# Designing a nanobody against ribonuclease P protein component 1

How does a binder grip a site where polar side chains sit among leucines and backbone groups? On ribonuclease P protein component 1 from Cuniculiplasma divulgatum, a nanobody must cover greasy patches without burying polar groups unpaired. Structures and changes in binding here are computed predictions, none checked by experiment.

Target sequence: MVYNIYGEEYLGRKITVLNSKNRQLLGVTGIVVKETKNMFSIEKSDMVRQIPKDSCDFNVNVEGTNYLIKGNLIRYRPENRLKELRKINKNLRRMN

Starting nanobody: EVQLVESGGGLVQAGGSLRLSCVASGITFSRAVMAWYRQPPGNERDWVATIYLRSTKYADSVKGRFTVSRDNAKNTLYLQMNSLEPEDTATYYCWDVNNQIWGQGTLVTVSS

Numbering is sequential along each chain, not by antibody convention. Every mutation is in the nanobody, whose binding loops are CDR1, CDR2 and CDR3. Each step is compared with the parent, the best design so far.

## Step 1

Problem. What follows from Thr50→Ala, Tyr52→Phe and Ser55→Arg in CDR2, with Trp95→Tyr in CDR3?

Solution. The variant is far less likely to bind, by the model. In the parent, Thr50 rests against target Leu68, and Tyr52 hydrogen-bonds to the backbone of target Asn66. Alanine shortens the reach and phenylalanine lacks the hydroxyl, but no reliable complex emerges to show which change matters.

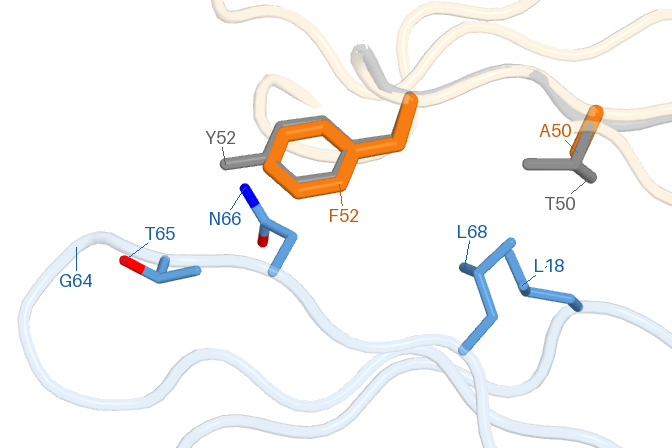
Tyr52→Phe and Thr50→Ala overlaid on the parent's pose near target Asn66 and Leu68, with old side chains gray, new ones orange and target residues blue. The close-ups each come from a single predicted structure, whose polar contacts are dashed; some don't hold up in repeat predictions, and the text doesn't count them.

## Step 2

Problem. How do Tyr52→Phe and Ser55→Tyr fare?

Solution. The pair is predicted to be very harmful. Ser55 only grazes target Leu68, so a ring there may crowd it, while position 52 loses its hydroxyl. The placement is too uncertain to tell.

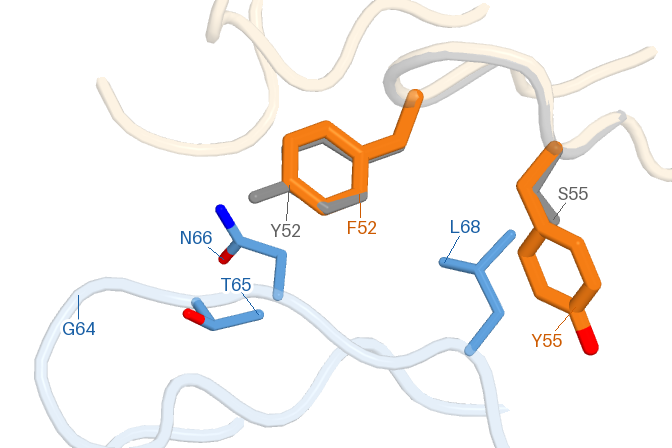
Tyr52→Phe and Ser55→Tyr overlaid on the parent's pose near target Asn66 and Leu68.

## Step 3

Problem. What do Trp95→Met and Asn98→Trp do in CDR3?

Solution. They are computed to be strongly unfavorable. Trp95 lies against target Thr16 and Gly27, and Asn98 hydrogen-bonds to target Asn66. Losing a flat ring or a small amide could each explain the lack of a dependable fit.

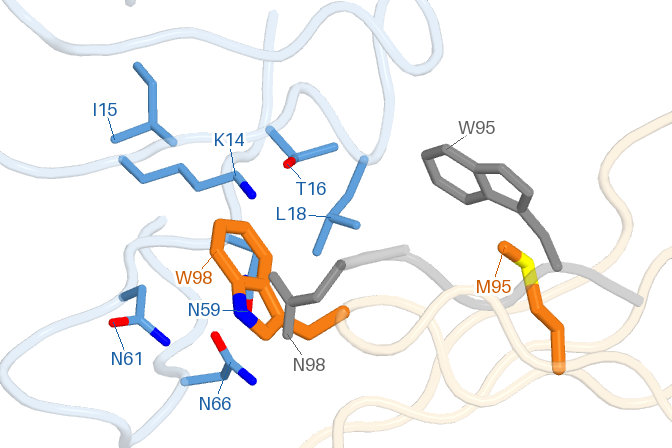
Asn98→Trp and Trp95→Met near target Thr16 and Asn66.

## Step 4

Problem. What comes of Tyr52→Trp, Trp95→Phe, Val97→Ile and Gln100→Phe?

Solution. Binding becomes much less likely, by the model. Val97 nestles against target Thr16, Leu18 and Asn59, and Gln100 skims the target nearby. Three side chains grow, so crowding is plausible, though no trustworthy structure shows it.

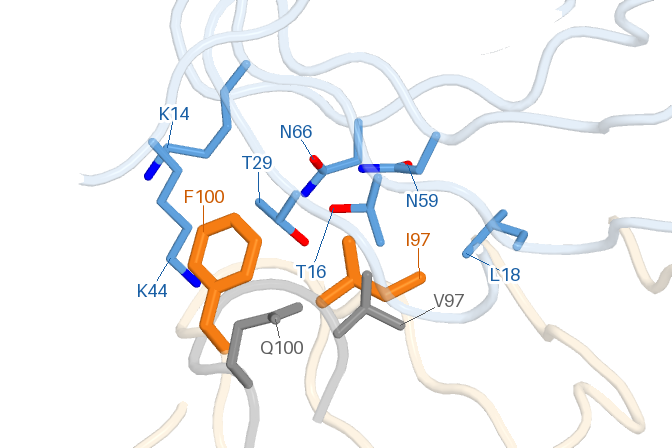
Val97→Ile and Gln100→Phe near target Thr16, Leu18 and Thr29.

## Step 5

Problem. What about Val33→Pro in CDR1, with Tyr52→Phe, Ser55→Leu and Trp95→Tyr?

Solution. A large, harmful effect is predicted. Val33 and Tyr52 both lean on target Asn66, so constraining one backbone and removing the other's hydroxyl may unsettle that patch. The model cannot place the variant reliably.

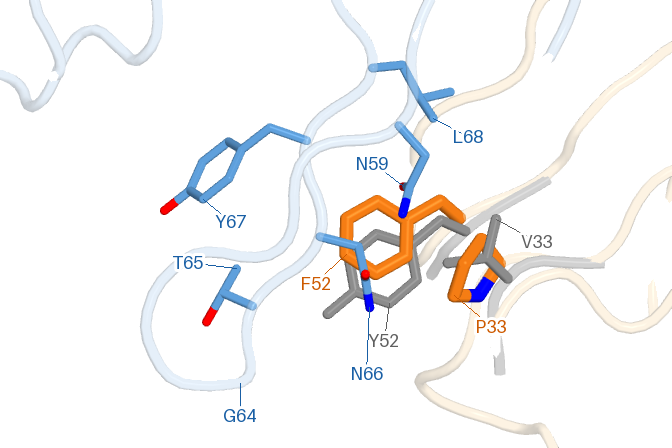
Tyr52→Phe and Val33→Pro overlaid on the parent's pose near target Asn59 and Asn66.

## Step 6

Problem. What does Trp95→Phe do alone?

Solution. It is predicted to be helpful, and this variant becomes the parent. Phe95 still covers target Gly27, which has no side chain to obstruct a ring, but gives up Thr16. Meanwhile Val33 reaches target Asn59, and Gln100 hydrogen-bonds to the Gly27 backbone. The smaller ring may let its neighbors settle closer.

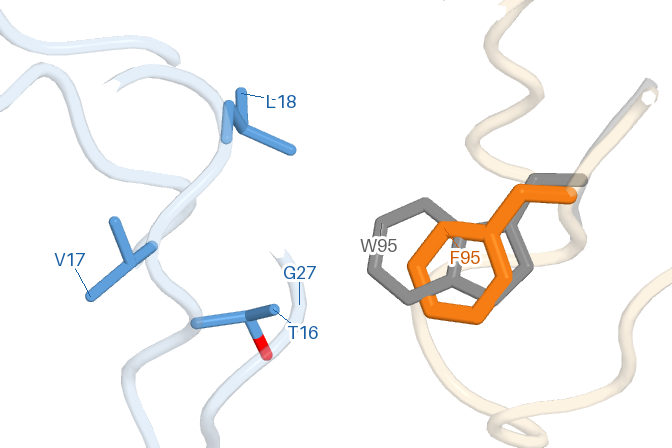
Trp95→Phe near target Thr16, Leu18 and Gly27.

## Step 7

Problem. How does CDR1 respond to Arg31→Leu and Val33→Thr?

Solution. The computed effect is highly unfavorable, with no settled placement. Arg31 only brushes target Asn66, whereas Val33 presses on both Asn59 and Asn66. The pair removes a charge and puts a hydroxyl into that contact, and either could be responsible.

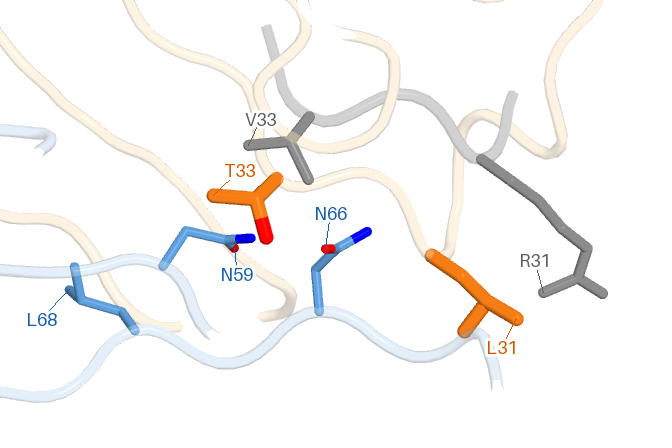
Val33→Thr and Arg31→Leu near target Asn59 and Asn66.

## Step 8

Problem. What results from Val33→Leu, Tyr52→Asn, Phe95→Leu and Asn98→Tyr?

Solution. By the model, this variant is much less likely to bind. Three side chains touching target Asn66 change together, and the ring over Gly27 disappears. Without a credible complex, their effects cannot be separated.

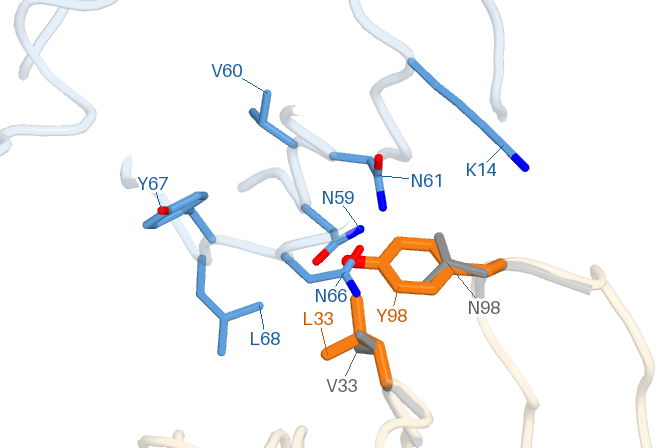
Asn98→Tyr and Val33→Leu overlaid on the parent's pose near target Asn59 and Asn66.

## Step 9

Problem. How do Thr50→Tyr, Tyr52→Gly, Ser55→Arg and Asn98→Tyr fare?

Solution. The set is predicted to be severely harmful, leaving the binder's position uncertain. Glycine removes the side chain against target Asn66, while bulk arrives beside Leu68. Tyrosine may also disturb position 98, which in the parent hydrogen-bonds to target Asn66 and, through its backbone, Lys14.

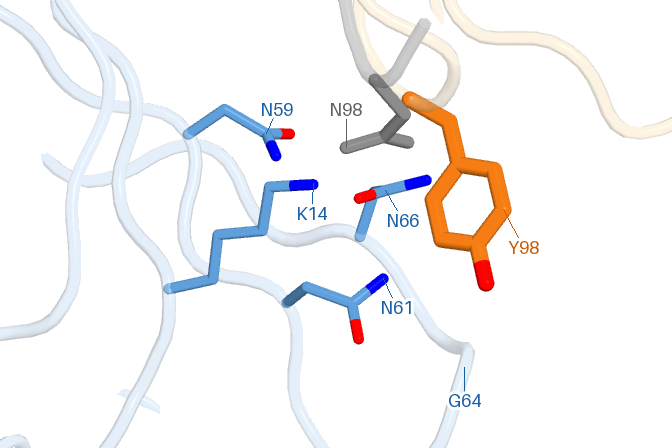
Asn98→Tyr near target Lys14 and Asn66.

## Step 10

Problem. What does Val33→Thr do alone?

Solution. It is computed to be very unfavorable, and no convincing complex forms. Threonine resembles valine in shape but swaps a methyl for a hydroxyl. With this parent's loops, that hydroxyl may be buried against target Asn59 and Asn66 without good hydrogen-bond geometry.

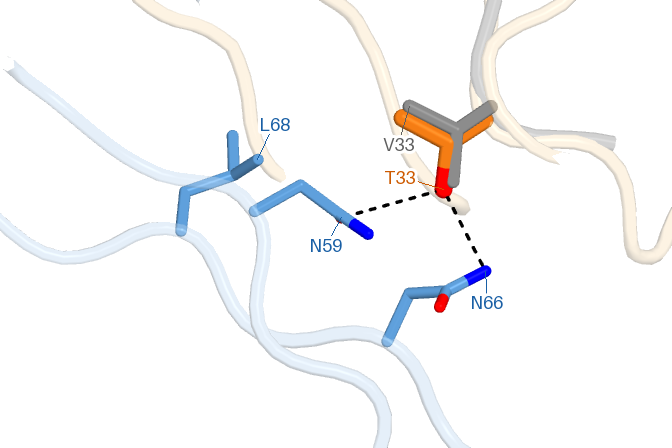
Val33→Thr near target Asn59 and Asn66.

## Step 11

Problem. What follows from Arg31→Ser, Lys57→Gln, Phe95→Ala and Asn98→Tyr?

Solution. The model makes binding far less likely and finds no firm placement. Lys57, in CDR2, lies along target Leu68, and glutamine is shorter. Alanine probably leaves Gly27 uncovered, and the amide paired with Asn66 is gone. Any of these could contribute.

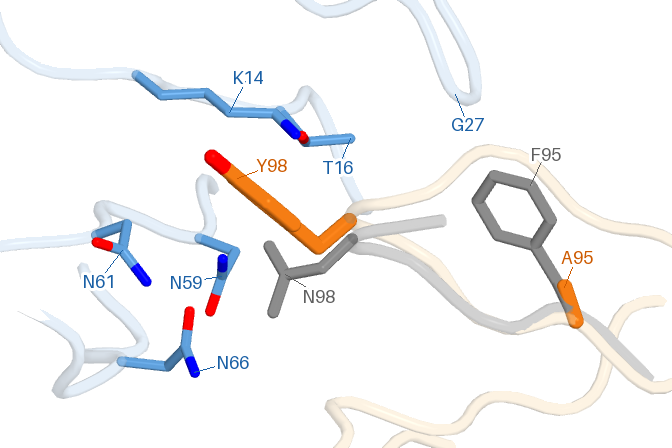
Asn98→Tyr and Phe95→Ala overlaid on the parent's pose near target Gly27 and Asn66.

## Step 12

Problem. What does Tyr52→Leu do alone?

Solution. The prediction is that it is very harmful. Leucine cannot make tyrosine's hydrogen bond to the target Asn66 backbone. In this parent, nothing appears to compensate, though the uncertain structure leaves that an inference.

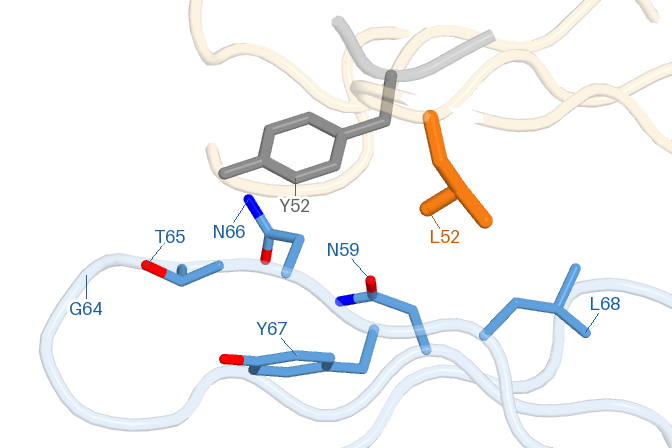
Tyr52→Leu near target Asn66, Tyr67 and Leu68.

## Step 13

Problem. What comes of Val33→Asp, Ser55→Asn, Phe95→Leu and Asn98→Leu?

Solution. Together they are computed to be strongly unfavorable, with no reliable fit. Aspartate may bury a charge against target Asn59 and Asn66, while leucine at 98 has no side-chain group to hydrogen-bond with Asn66. Neither is tested separately.

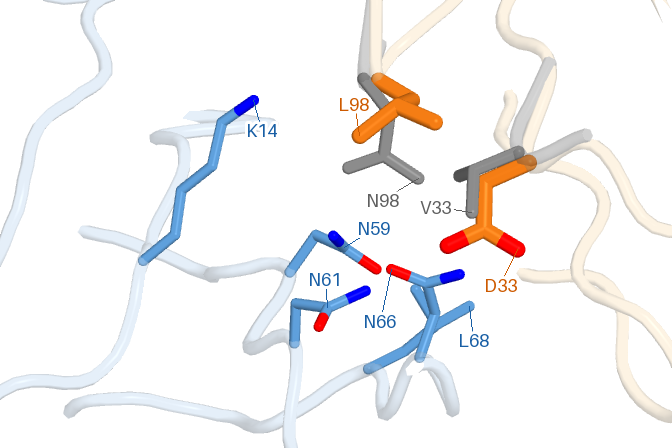
Asn98→Leu and Val33→Asp overlaid on the parent's pose near target Asn59 and Asn66.

## Step 14

Problem. How do Arg31→Ile and Tyr52→Phe fare?

Solution. They leave the nanobody much less likely to bind, by the model. Both remove polar groups near target Asn66. The lost tyrosine hydrogen bond is a plausible cause, but the placement is uncertain and isoleucine may contribute.

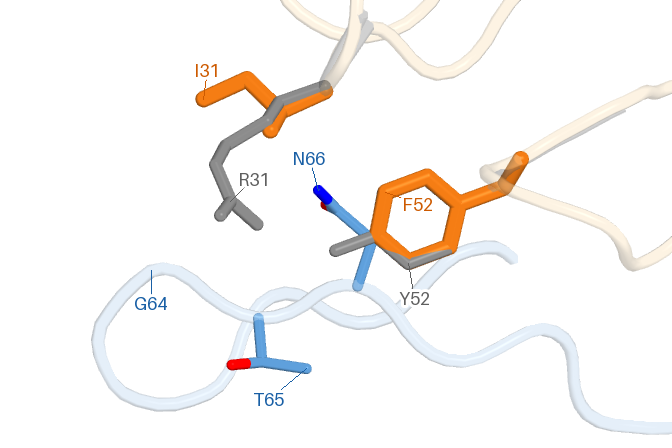
Tyr52→Phe and Arg31→Ile overlaid on the parent's pose near target Thr65 and Asn66.

## Step 15

Problem. What do Thr28→Asp in CDR1 and Ser55→Val in CDR2 do?

Solution. The pair is predicted to be helpful, and both mutations pass to the new parent. Position 28 has no lasting target contact before or after, and Val55 only grazes target Leu68, as serine did. The contacts do not explain the gain.

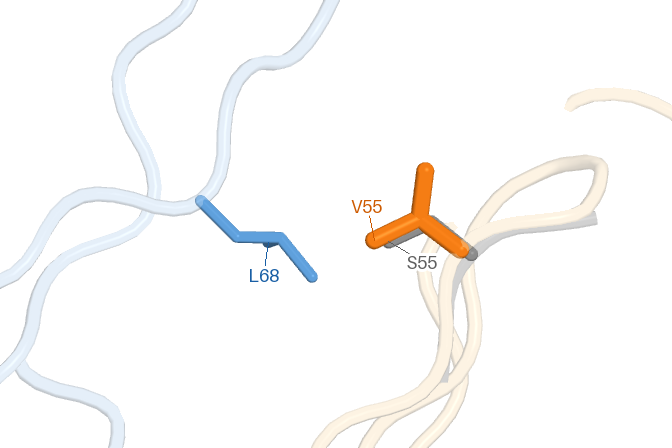
Ser55→Val beside target Leu68.

## Step 16

Problem. What results from Ala32→Pro, Val33→Thr, Tyr52→Leu and Leu53→Gly?

Solution. This combination is computed to be favorable, and all four are kept. Pro32 newly touches target Asn66, and Thr33 hydrogen-bonds to Asn59 and Asn66. Leu52 gives up tyrosine's hydrogen bond but spreads across target Asn66, Tyr67 and Leu68. Position 53 stays clear of the target. Elsewhere, Trp47 leaves target Leu18, and the hydrogen bonds from Asn98 to Lys14 and Gln100 to Gly27 disappear.

Val33→Thr and Tyr52→Leu were each predicted to be very harmful alone in the previous parent. They may complement each other, or proline and glycine may reshape the loops around them. No single mutation can take the credit.

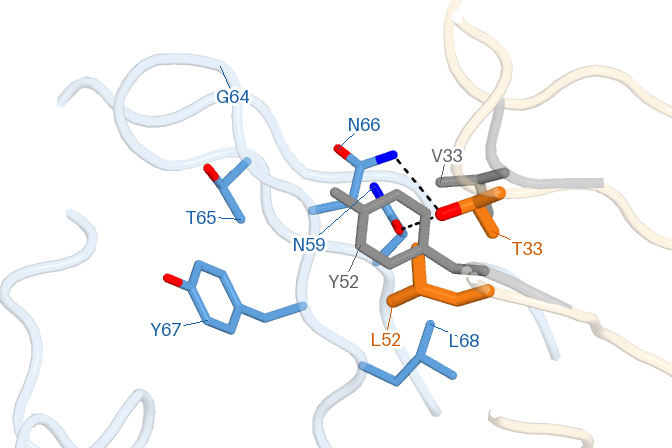
Tyr52→Leu and Val33→Thr near target Asn59, Asn66, Tyr67 and Leu68.

## What this target wants

The best design combines steps 6, 15 and 16. By the model, it is far more likely to bind than the starting nanobody, and its interface is confidently predicted.

Final nanobody: EVQLVESGGGLVQAGGSLRLSCVASGIDFSRPTMAWYRQPPGNERDWVATILGRVTKYADSVKGRFTVSRDNAKNTLYLQMNSLEPEDTATYYCFDVNNQIWGQGTLVTVSS

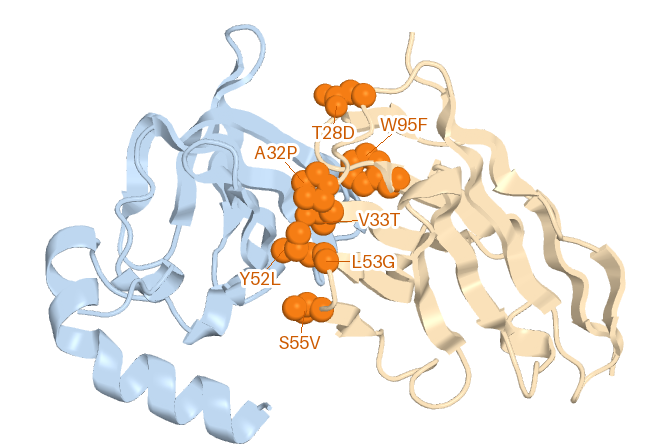
The final complex, with target pale blue, nanobody pale orange and side chains that differ from the start as orange spheres.

The predictions favor enclosing target Asn66 with both packing and hydrogen bonds. Binder Pro32 and Leu52 supply the packing, and the small polar Thr33 and Asn98 supply the bonds. Leu52 and Thr50 also cover target Leu68. Over target Gly27, phenylalanine is preferred to tryptophan at binder position 95, while compact Val97 meets target Thr16 and Asn59.

The nanobody framework contributes too, though these positions were never varied. Its Tyr37 hydrogen-bonds to the target Leu18 backbone, Trp47 rests on Asn19, and Asp46 forms a salt bridge with Arg23.

The predictions argue against introducing Thr33 or Leu52 in isolation. They also suggest caution over replacing Asn98 or removing the ring at 95, although those changes were tried only in combinations. Here, a side chain's predicted value depends on its neighbors.